# A nanobody against a Sphingorhabdus S4 domain protein

## The starting design and how it sits

The target is an RNA-binding S4 domain-containing protein from Sphingorhabdus sp., possibly a single domain of it.

Target sequence: MPMTAIRIDKLLFFLRIAKSRSLAHSWTYEGHIRVNGRRIEKGSAAVCIGDIVTLPQGEGVLTFKLLAMPLRRGPAIEAKACYQLID

Starting nanobody (VHH), 122 residues: QVQLQESGGGLVQPGGSLRLSCSASGSMLIVLGRGWYRQALGKQRELVANIFPGGTTNYIDSVKGRFTISRDNAKNMVYLQMNSLKPEDTAVYFCNAIIGSSENPNYADNYWGQGTQVTVSS

Modelled complex:
Amino acid sequence: MPMTAIRIDKLLFFLRIAKSRSLAHSWTYEGHIRVNGRRIEKGSAAVCIGDIVTLPQGEGVLTFKLLAMPLRRGPAIEAKACYQLID
Amino acid sequence: QVQLQESGGGLVQPGGSLRLSCSASGSMLIVLGRGWYRQALGKQRELVANIFPGGTTNYIDSVKGRFTISRDNAKNMVYLQMNSLKPEDTAVYFCNAIIGSSENPNYADNYWGQGTQVTVSS
């Protein structure tokens, strides 16, 4: 059975990858975010545990695997526990 | 290799209580988080509660005030106390652990137990 999904814009905000939900939403508009290799077109795009997310970050690319569902934008230690960076 | 084992599930009447336990096997585990998820028949597996280093806890709204997640780090145990159980809490409950590596600080992965059935029925 599949896992419950979270919206990519909410996810990026909760993981402290985006400073605000509106910023995360605008990033999806720019068309540079991929989930499992597929370009997403909406901030509502679904992400599940085990999915690989790739996005531009600064001068490089951030790729991560979602390990746990965040329920809020909590402290950094909580956010960092929810995903694994991929080189 | 980390193995997780749930126990404590069963059949209870509405309003009843159950306490789930989950052990994690392995030595020198770097525990980054623990959680409980559930999957009702025909539905997606959903987070119920989690607990992080430093003791912070989170719950989905439908269980707040009724369920309590706790842990014993020395024994590699996590618990879910479930009070005031309702029929909609019927599901297979899975424990989860996020385990890191001292050799590779960017490495982490999640591990799952086999699940324990909780059935709330009159």

Residues are numbered sequentially along each chain, not by an antibody scheme. All structures here are models, and every effect on binding is predicted from them rather than measured.

The binder uses its framework as well as its loops. Framework residues Q44 and R45 lie along target P2, M3 and T4, with R45 pairing backbone to backbone. Binder Y37 and W112 pack against target M3 and I49, and Y37 hydrogen bonds to the target's M69 backbone. Binder L47 covers target M69 and L71, with binder I60 also against L71.

In CDR2, F52 rests on target helix residues E78, A81 and C82, T56 hydrogen bonds to E78, and N58 reaches target L71, R72 and E78. In CDR3, I98 meets target L67 and A68, N110 hydrogen bonds to the L67 backbone, and D109 forms a salt bridge with target K65.

Each trial mutates the reference, meaning the best design so far, and is compared with it. Mutations always name binder residues.

## The target loop around L67 and R72

Trial 1, N58E+E103R, ranks far lower than the starting design. N58 packs against target L71 and R72 and hydrogen bonds to both R72 and E78, while CDR3's E103 has no steady contact. The mutant yields no reliable binding pose to inspect. An amide can donate and accept hydrogen bonds, so it plausibly suits this mixed-charge site better than a carboxylate, but the two mutations cannot be separated here.

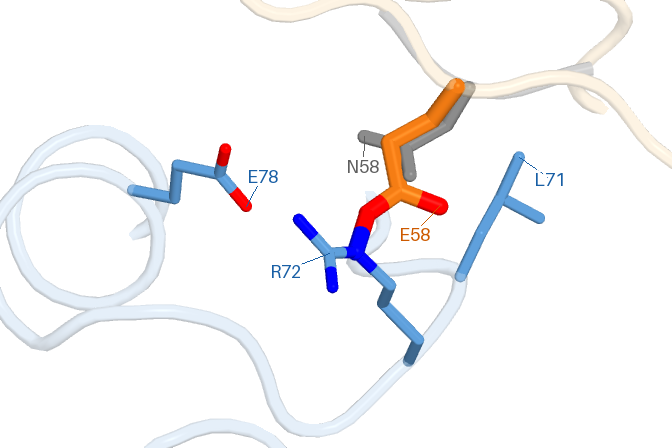
N58E beside target L71, R72 and E78, with the old side chain gray, the new one orange and target residues blue. In every panel, a dashed line is a polar contact in that particular model; the discussion ignores those that don't recur across predictions.

In trial 2, I98L+N106S, predicted affinity falls sharply. I98 sits against target L67 and A68, whereas N106 only grazes target Q84 and L85. Leucine moves the side chain's branch point outward and might fit this spot poorly. With no dependable model of the complex, that remains a guess.

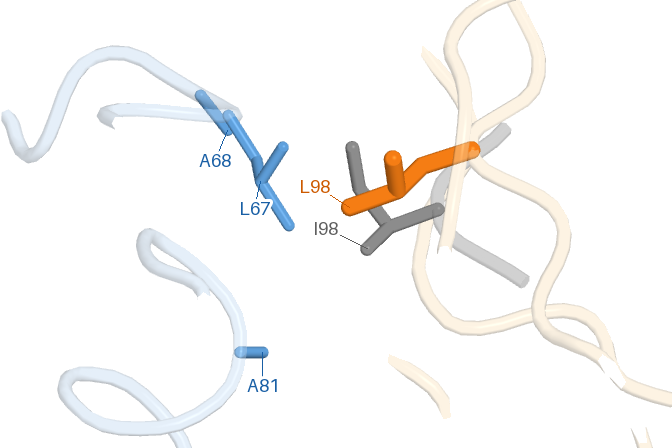
I98L with target L67, A68 and A81.

## CDR3 and the target strand at Y83 and Q84

Trial 3, N106D+A108M, leaves the ranking about level. Both original CDR3 residues make only light contact. M108 now packs against target L67, A81, Y83 and Q84, and both new residues hydrogen bond to Q84 through their backbones. Binder Q44 also gains a bond to the target's M3 backbone. There is evidently room for a long side chain at 108, but the extra contacts bring no predicted gain, and the reference stays.

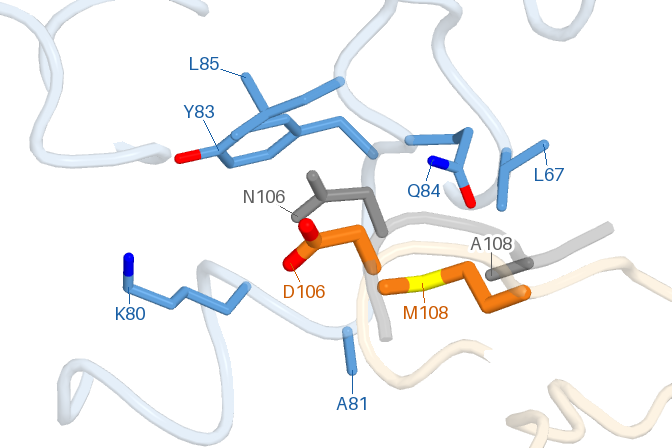
N106D+A108M among target L67, A81, Y83 and Q84.

Trial 4, N106H+D109Y, is expected to hurt badly. It puts a ring at the lightly engaged position 106 and removes the carboxylate that pairs with target K65. No trustworthy pose emerges, so lost charge and added bulk are both possible causes.

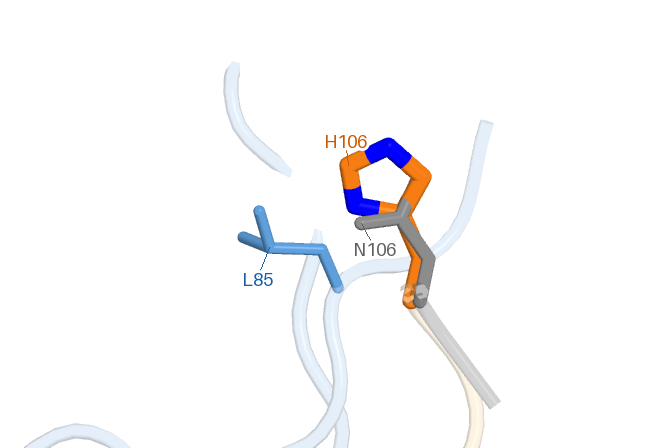
N106H near target L85.

With L32V+A108R in trial 5, predicted affinity rises. In CDR1, V32 packs against target A81, which leucine only brushed. R108 lays its long side chain on target L67, hydrogen bonds to the backbones of K80 and Y83, and bonds to Q84 through its own backbone. Binder N50 also gains a hydrogen bond to the target's M69 backbone.

Arginine offers reach, like methionine, but ends in donors suited to exposed backbone carbonyls. That may explain the difference from trial 3, although V32 could contribute too. Both mutations enter the reference.

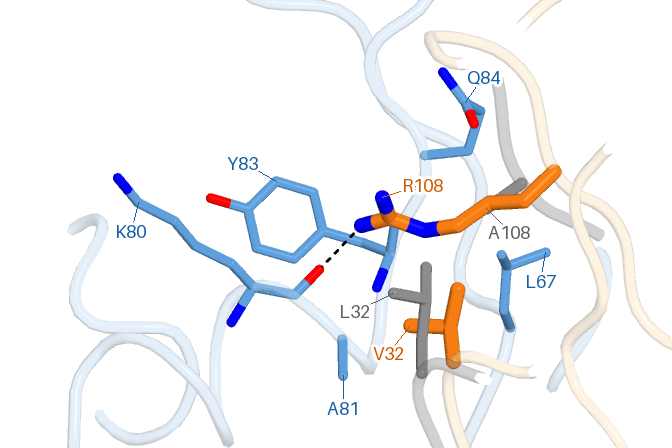
L32V+A108R with target L67, K80, A81, Y83 and Q84.

Trial 6, I98V+N110A, ranks higher than that reference. Both CDR3 positions pack against target L67 before and after, now with smaller side chains. Framework Y37 trades its packing on target M3 for M69. Trimming may let the loop settle more comfortably against the leucine, and valine keeps the β-branching that L98 lacked. The contacts change too little to confirm this or to credit either mutation alone. Both are carried forward.

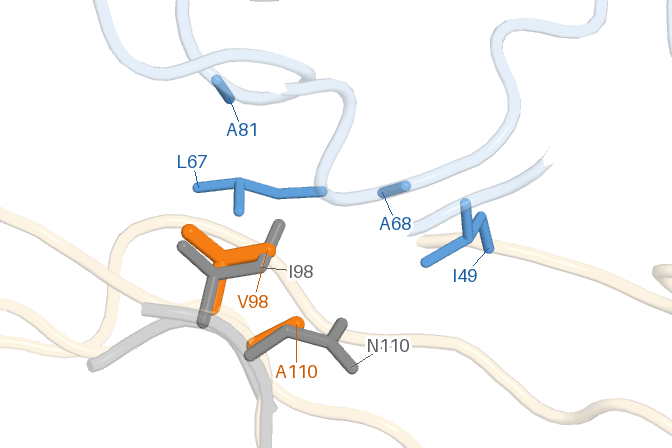
I98V+N110A with target I49, L67, A68 and A81.

## CDR2 along target residues M69 to E78

Trial 7, N50K+D109E, brings a steep fall in predicted affinity. In CDR2, K50 keeps the hydrogen bond to the target's M69 backbone, but E109 loses the K65 salt bridge despite retaining the charge, and only skims target L67. Binder Y37, F52 and T56 also lose contacts with target M69, C82 and E78, respectively. The longer lysine may push CDR2 out of place, though either mutation could be responsible.

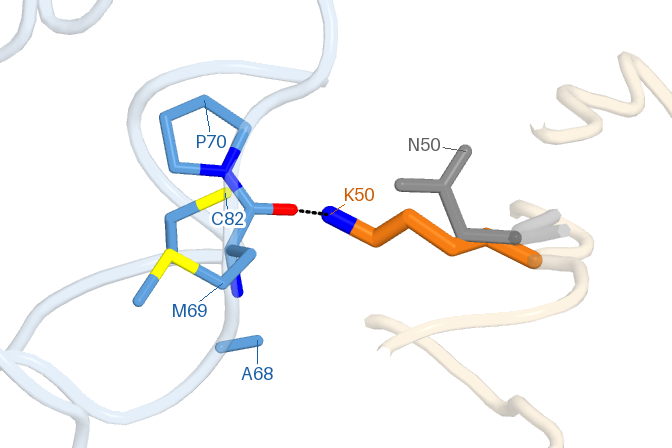
N50K near target A68, M69, P70 and C82.

P53L+Y59W, trial 8, makes no clear difference to the ranking. L53 touches target I77 more lightly than proline does, and W59 is as marginal against target L71 as tyrosine. Neither larger CDR2 side chain finds more surface to cover. The salt bridge from binder D109 to target K65 also disappears, suggesting that it is dispensable. The reference is unchanged.

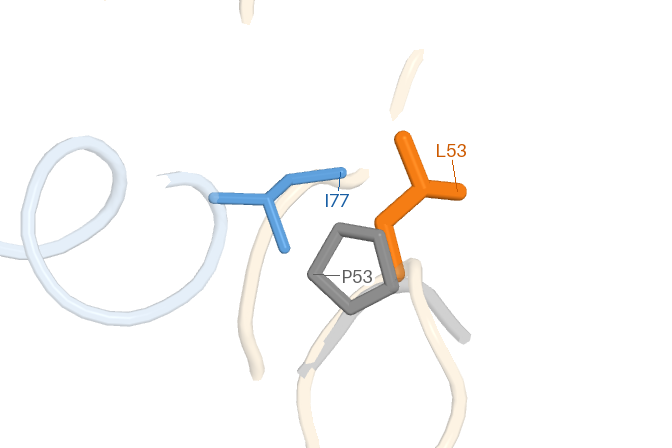
P53L beside target I77.

Trial 9, V32L+T56L, is expected to help. Position 32 returns to its original leucine and its faint contact with target A81. Position 56 gives up a hydrogen bond to target E78 and instead packs against P75. Binder Y37 shifts from target M69 back to M3, and the K65 salt bridge is again absent.

A proline ring is a good nonpolar partner for leucine, so the new packing plausibly outweighs an exposed hydrogen bond, although the reversion is not tested alone. This design becomes the reference, carrying L56, V98, R108 and A110.

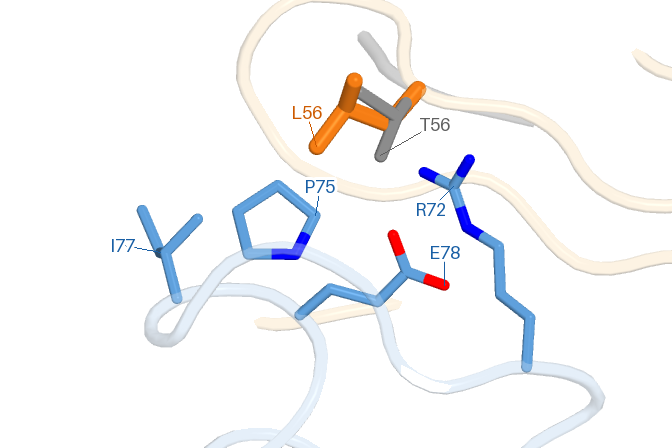
T56L with target R72, P75, I77 and E78.

Trial 10, G54S+N58E, ranks much lower. S54 makes slight contact with target E78, where glycine has no steady partner. E58 stays against target L71 and forms a salt bridge with R72, but the hydrogen bond to E78 is gone. Framework contacts with target P2 and M3 also thin out. The new salt bridge does not rescue the pair, and replacing a loop glycine may carry its own cost.

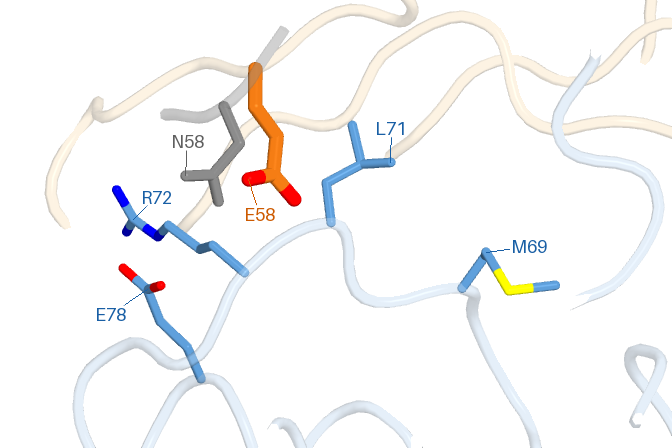
N58E with target M69, L71, R72 and E78.

In trial 11, N58E+D109N, predicted affinity drops steeply. Position 109 only brushes target L67 with either residue. E58 pairs with target R72 and hydrogen bonds to the L71 backbone, and binder L56 gains packing on target E78. However, E58 now holds a negative charge close to E78, where asparagine made a hydrogen bond. Repulsion is a likely contributor, though D109N may add to the loss.

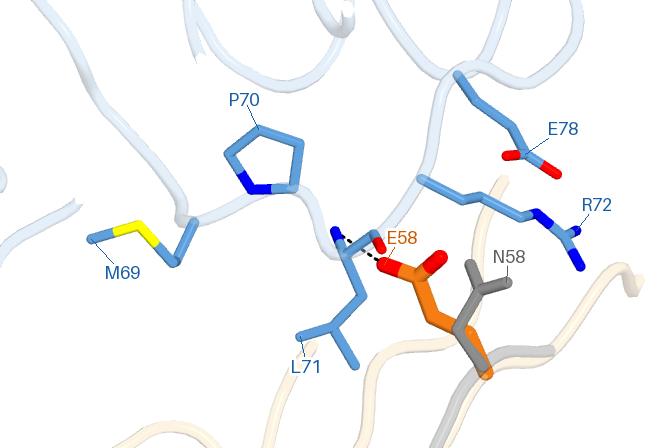
N58E with target L71, R72 and E78.

## The rim of the interface, near Q84 and P75

Trial 12, V31I+Y107I, ranks about even with the reference and is not kept. CDR1 position 31 has no steady contact as valine or isoleucine, and CDR3 position 107 only grazes target Q84 either way. Both appear peripheral, and the aromatic ring at 107 seems unnecessary.

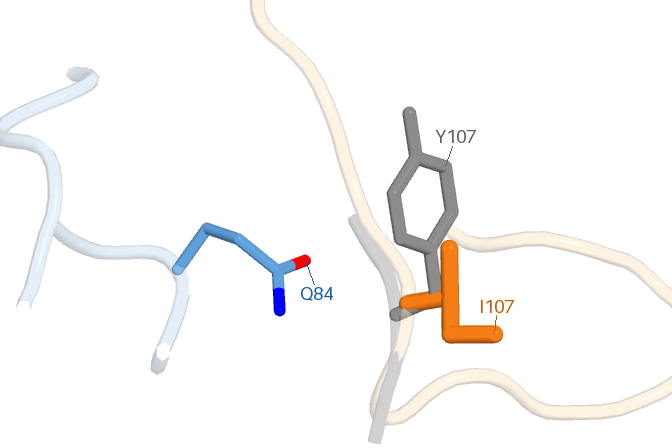
Y107I beside target Q84.

N58E+Y107I, trial 13, is expected to hurt a great deal. I107 again just brushes target Q84. E58 packs against target L71 and R72, bonds to the L71 backbone and forms the R72 salt bridge, but again sits near the like charge of E78. Framework contacts with target P2 and M3 rearrange. Because Y107I was tolerated in trial 12, N58E is the likely cause: pairing with R72 apparently cannot make up for mismatching E78.

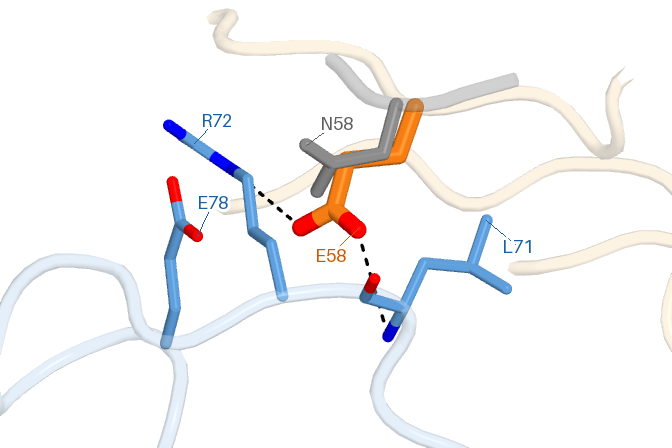
N58E against target L71, R72 and E78.

Trial 14, I30S+L56G, ranks lower. CDR1 position 30 has no steady contact before or after. Glycine at 56 abandons the packing on target P75 and only skims E78. Nearby, binder F52 loses target C82 and binder N58 loses its bond to E78, although L32 settles on target A81. This suggests that L56 both covers P75 and steadies CDR2, with an indirect effect of I30S still possible.

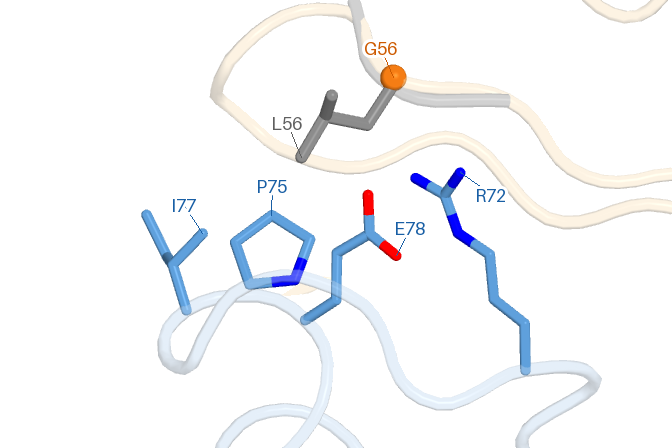
L56G with target R72, P75, I77 and E78.

Predicted affinity falls in trial 15, Y107L+D109L. The leucines touch target Q84 and L67 as lightly as the residues they replace. Between them, binder R108 shifts its packing from target L67 to K80, while binder L32 gains contact with target A81. The nonpolar side chains gain no packing of their own and may alter the shape of CDR3.

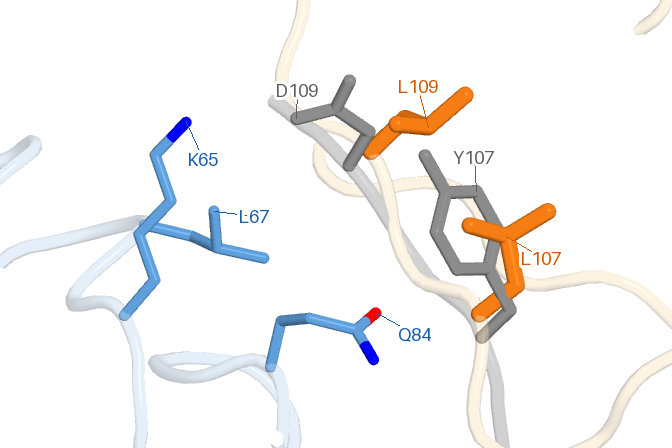
Y107L+D109L near target K65, L67 and Q84.

## The target helix at E78 to C82 and its flanks

Trial 16, N58L+Y107F, is expected to hurt severely. F107 remains marginal against target Q84. L58 still packs against target R72 but loses L71 and cannot hydrogen bond to R72 or E78. Binder F52 and L56 also lose target C82 and P75. Leucine avoids a charge clash yet fares poorly too, so the site probably needs the amide's hydrogen bonds, the bond to E78 being missing from every modelled replacement.

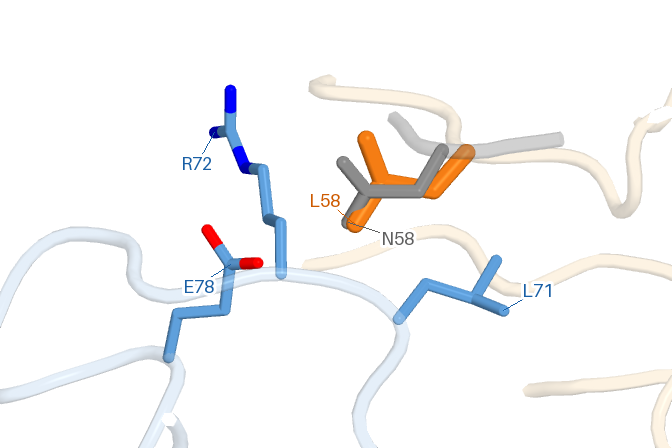
N58L with target L71, R72 and E78.

Trial 17, L32N+F52I, ranks far below the reference. N32, like leucine, only brushes target A81. I52 retains target E78 but no longer covers A81 or C82. Binder N50 loses its bond to target M69, and binder N58 its packing on target R72. New contacts elsewhere, including a restored K65 salt bridge, do not compensate. Isoleucine is probably too short to span the helix face, though L32N may share the blame.

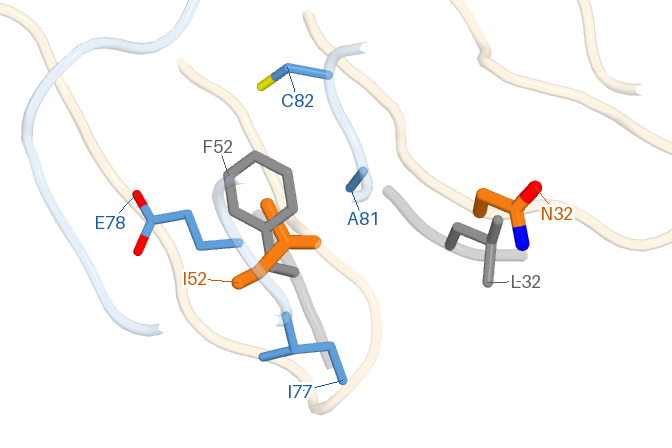
L32N+F52I with target I77, E78, A81 and C82.

With Y107I+D109Y in trial 18, predicted affinity falls a long way. I107 keeps its faint contact with target Q84, while Y109 loses even aspartate's light touch on target L67. Trial 12 makes D109Y the stronger suspect, but so small a contact change does not explain the size of the loss. Every design replacing D109 ranks lower, even with the similar glutamate or asparagine, so aspartate may help shape CDR3.

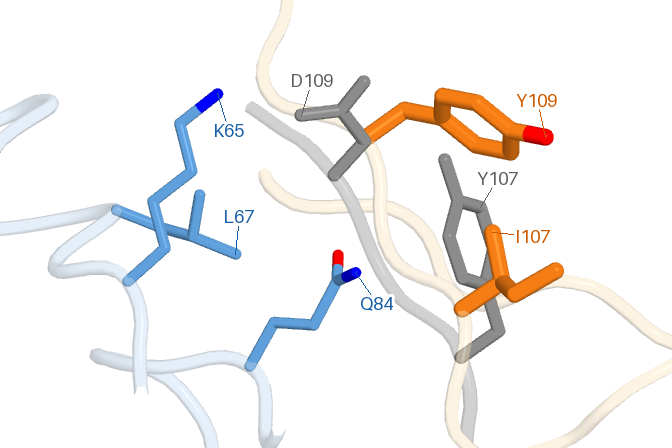
Y107I+D109Y near target K65, L67 and Q84.

Trial 19, F52Y+Y107S, ranks far lower. S107 grazes target Q84 just as tyrosine does. Y52 still packs against target E78 and A81 but, like I52, loses C82. The added hydroxyl may keep the ring from seating on this largely nonpolar patch. Serine is untested alone at 107, so it could also contribute.

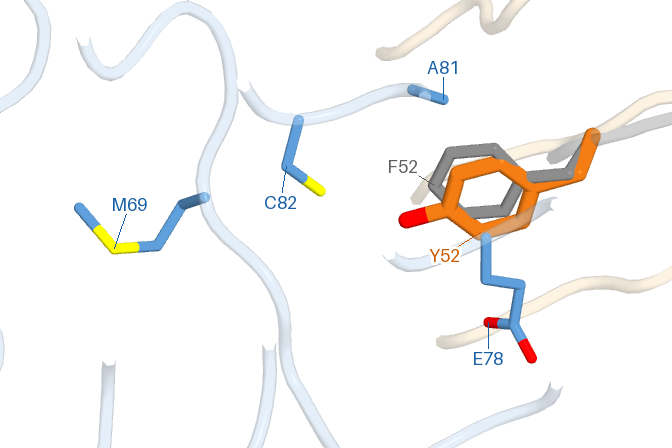
F52Y with target M69, E78, A81 and C82.

## The resulting design

The best design comes from trial 9 and differs from the start by T56L+I98V+A108R+N110A. It ranks far higher than the starting design, and its interface is predicted with confidence.

Final sequence: QVQLQESGGGLVQPGGSLRLSCSASGSMLIVLGRGWYRQALGKQRELVANIFPGGLTNYIDSVKGRFTISRDNAKNMVYLQMNSLKPEDTAVYFCNAVIGSSENPNYRDAYWGQGTQVTVSS

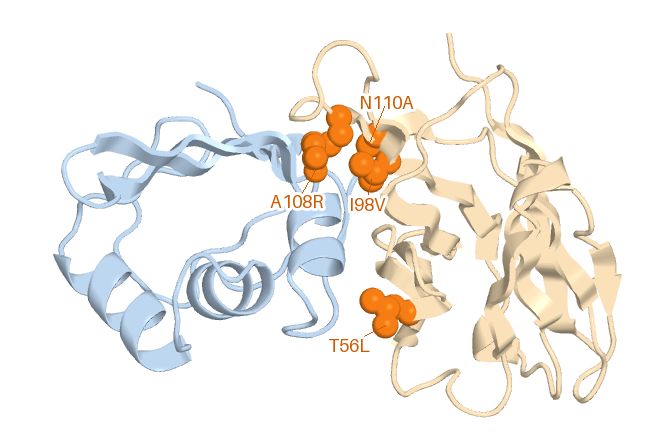
The whole final complex, with the target pale blue, the binder pale orange and side chains that differ from the start as orange spheres.

## What this target wants

The predictions favor a broad interface shared between framework and loops. Binder Y37, Q44, R45, L47, I60 and W112 cover the target's N-terminus, I49, M69 and L71. No trial mutates them, so their importance is inferred from contacts alone.

In CDR2, the models favor phenylalanine at 52 across target E78, A81 and C82, leucine at 56 against P75, and a neutral amide at 58 between R72 and E78. N50 supplies a compact bond to the target's M69 backbone. In CDR3, they favor small nonpolar side chains at 98 and 110 against target L67, and a long hydrogen-bond donor, arginine, at 108 reaching the K80 backbone. Aspartate is preferred at 109 even without its salt bridge.

The predictions argue against glutamate or leucine at 58, isoleucine or tyrosine at 52, glycine at 56 and replacing D109, and more tentatively against lysine at 50 or leucine at 98. Binder positions 31, 53, 59 and 107 tolerate some changes without a predicted gain. All mutations were made in pairs, so these preferences are firmest where several trials agree, above all at position 58.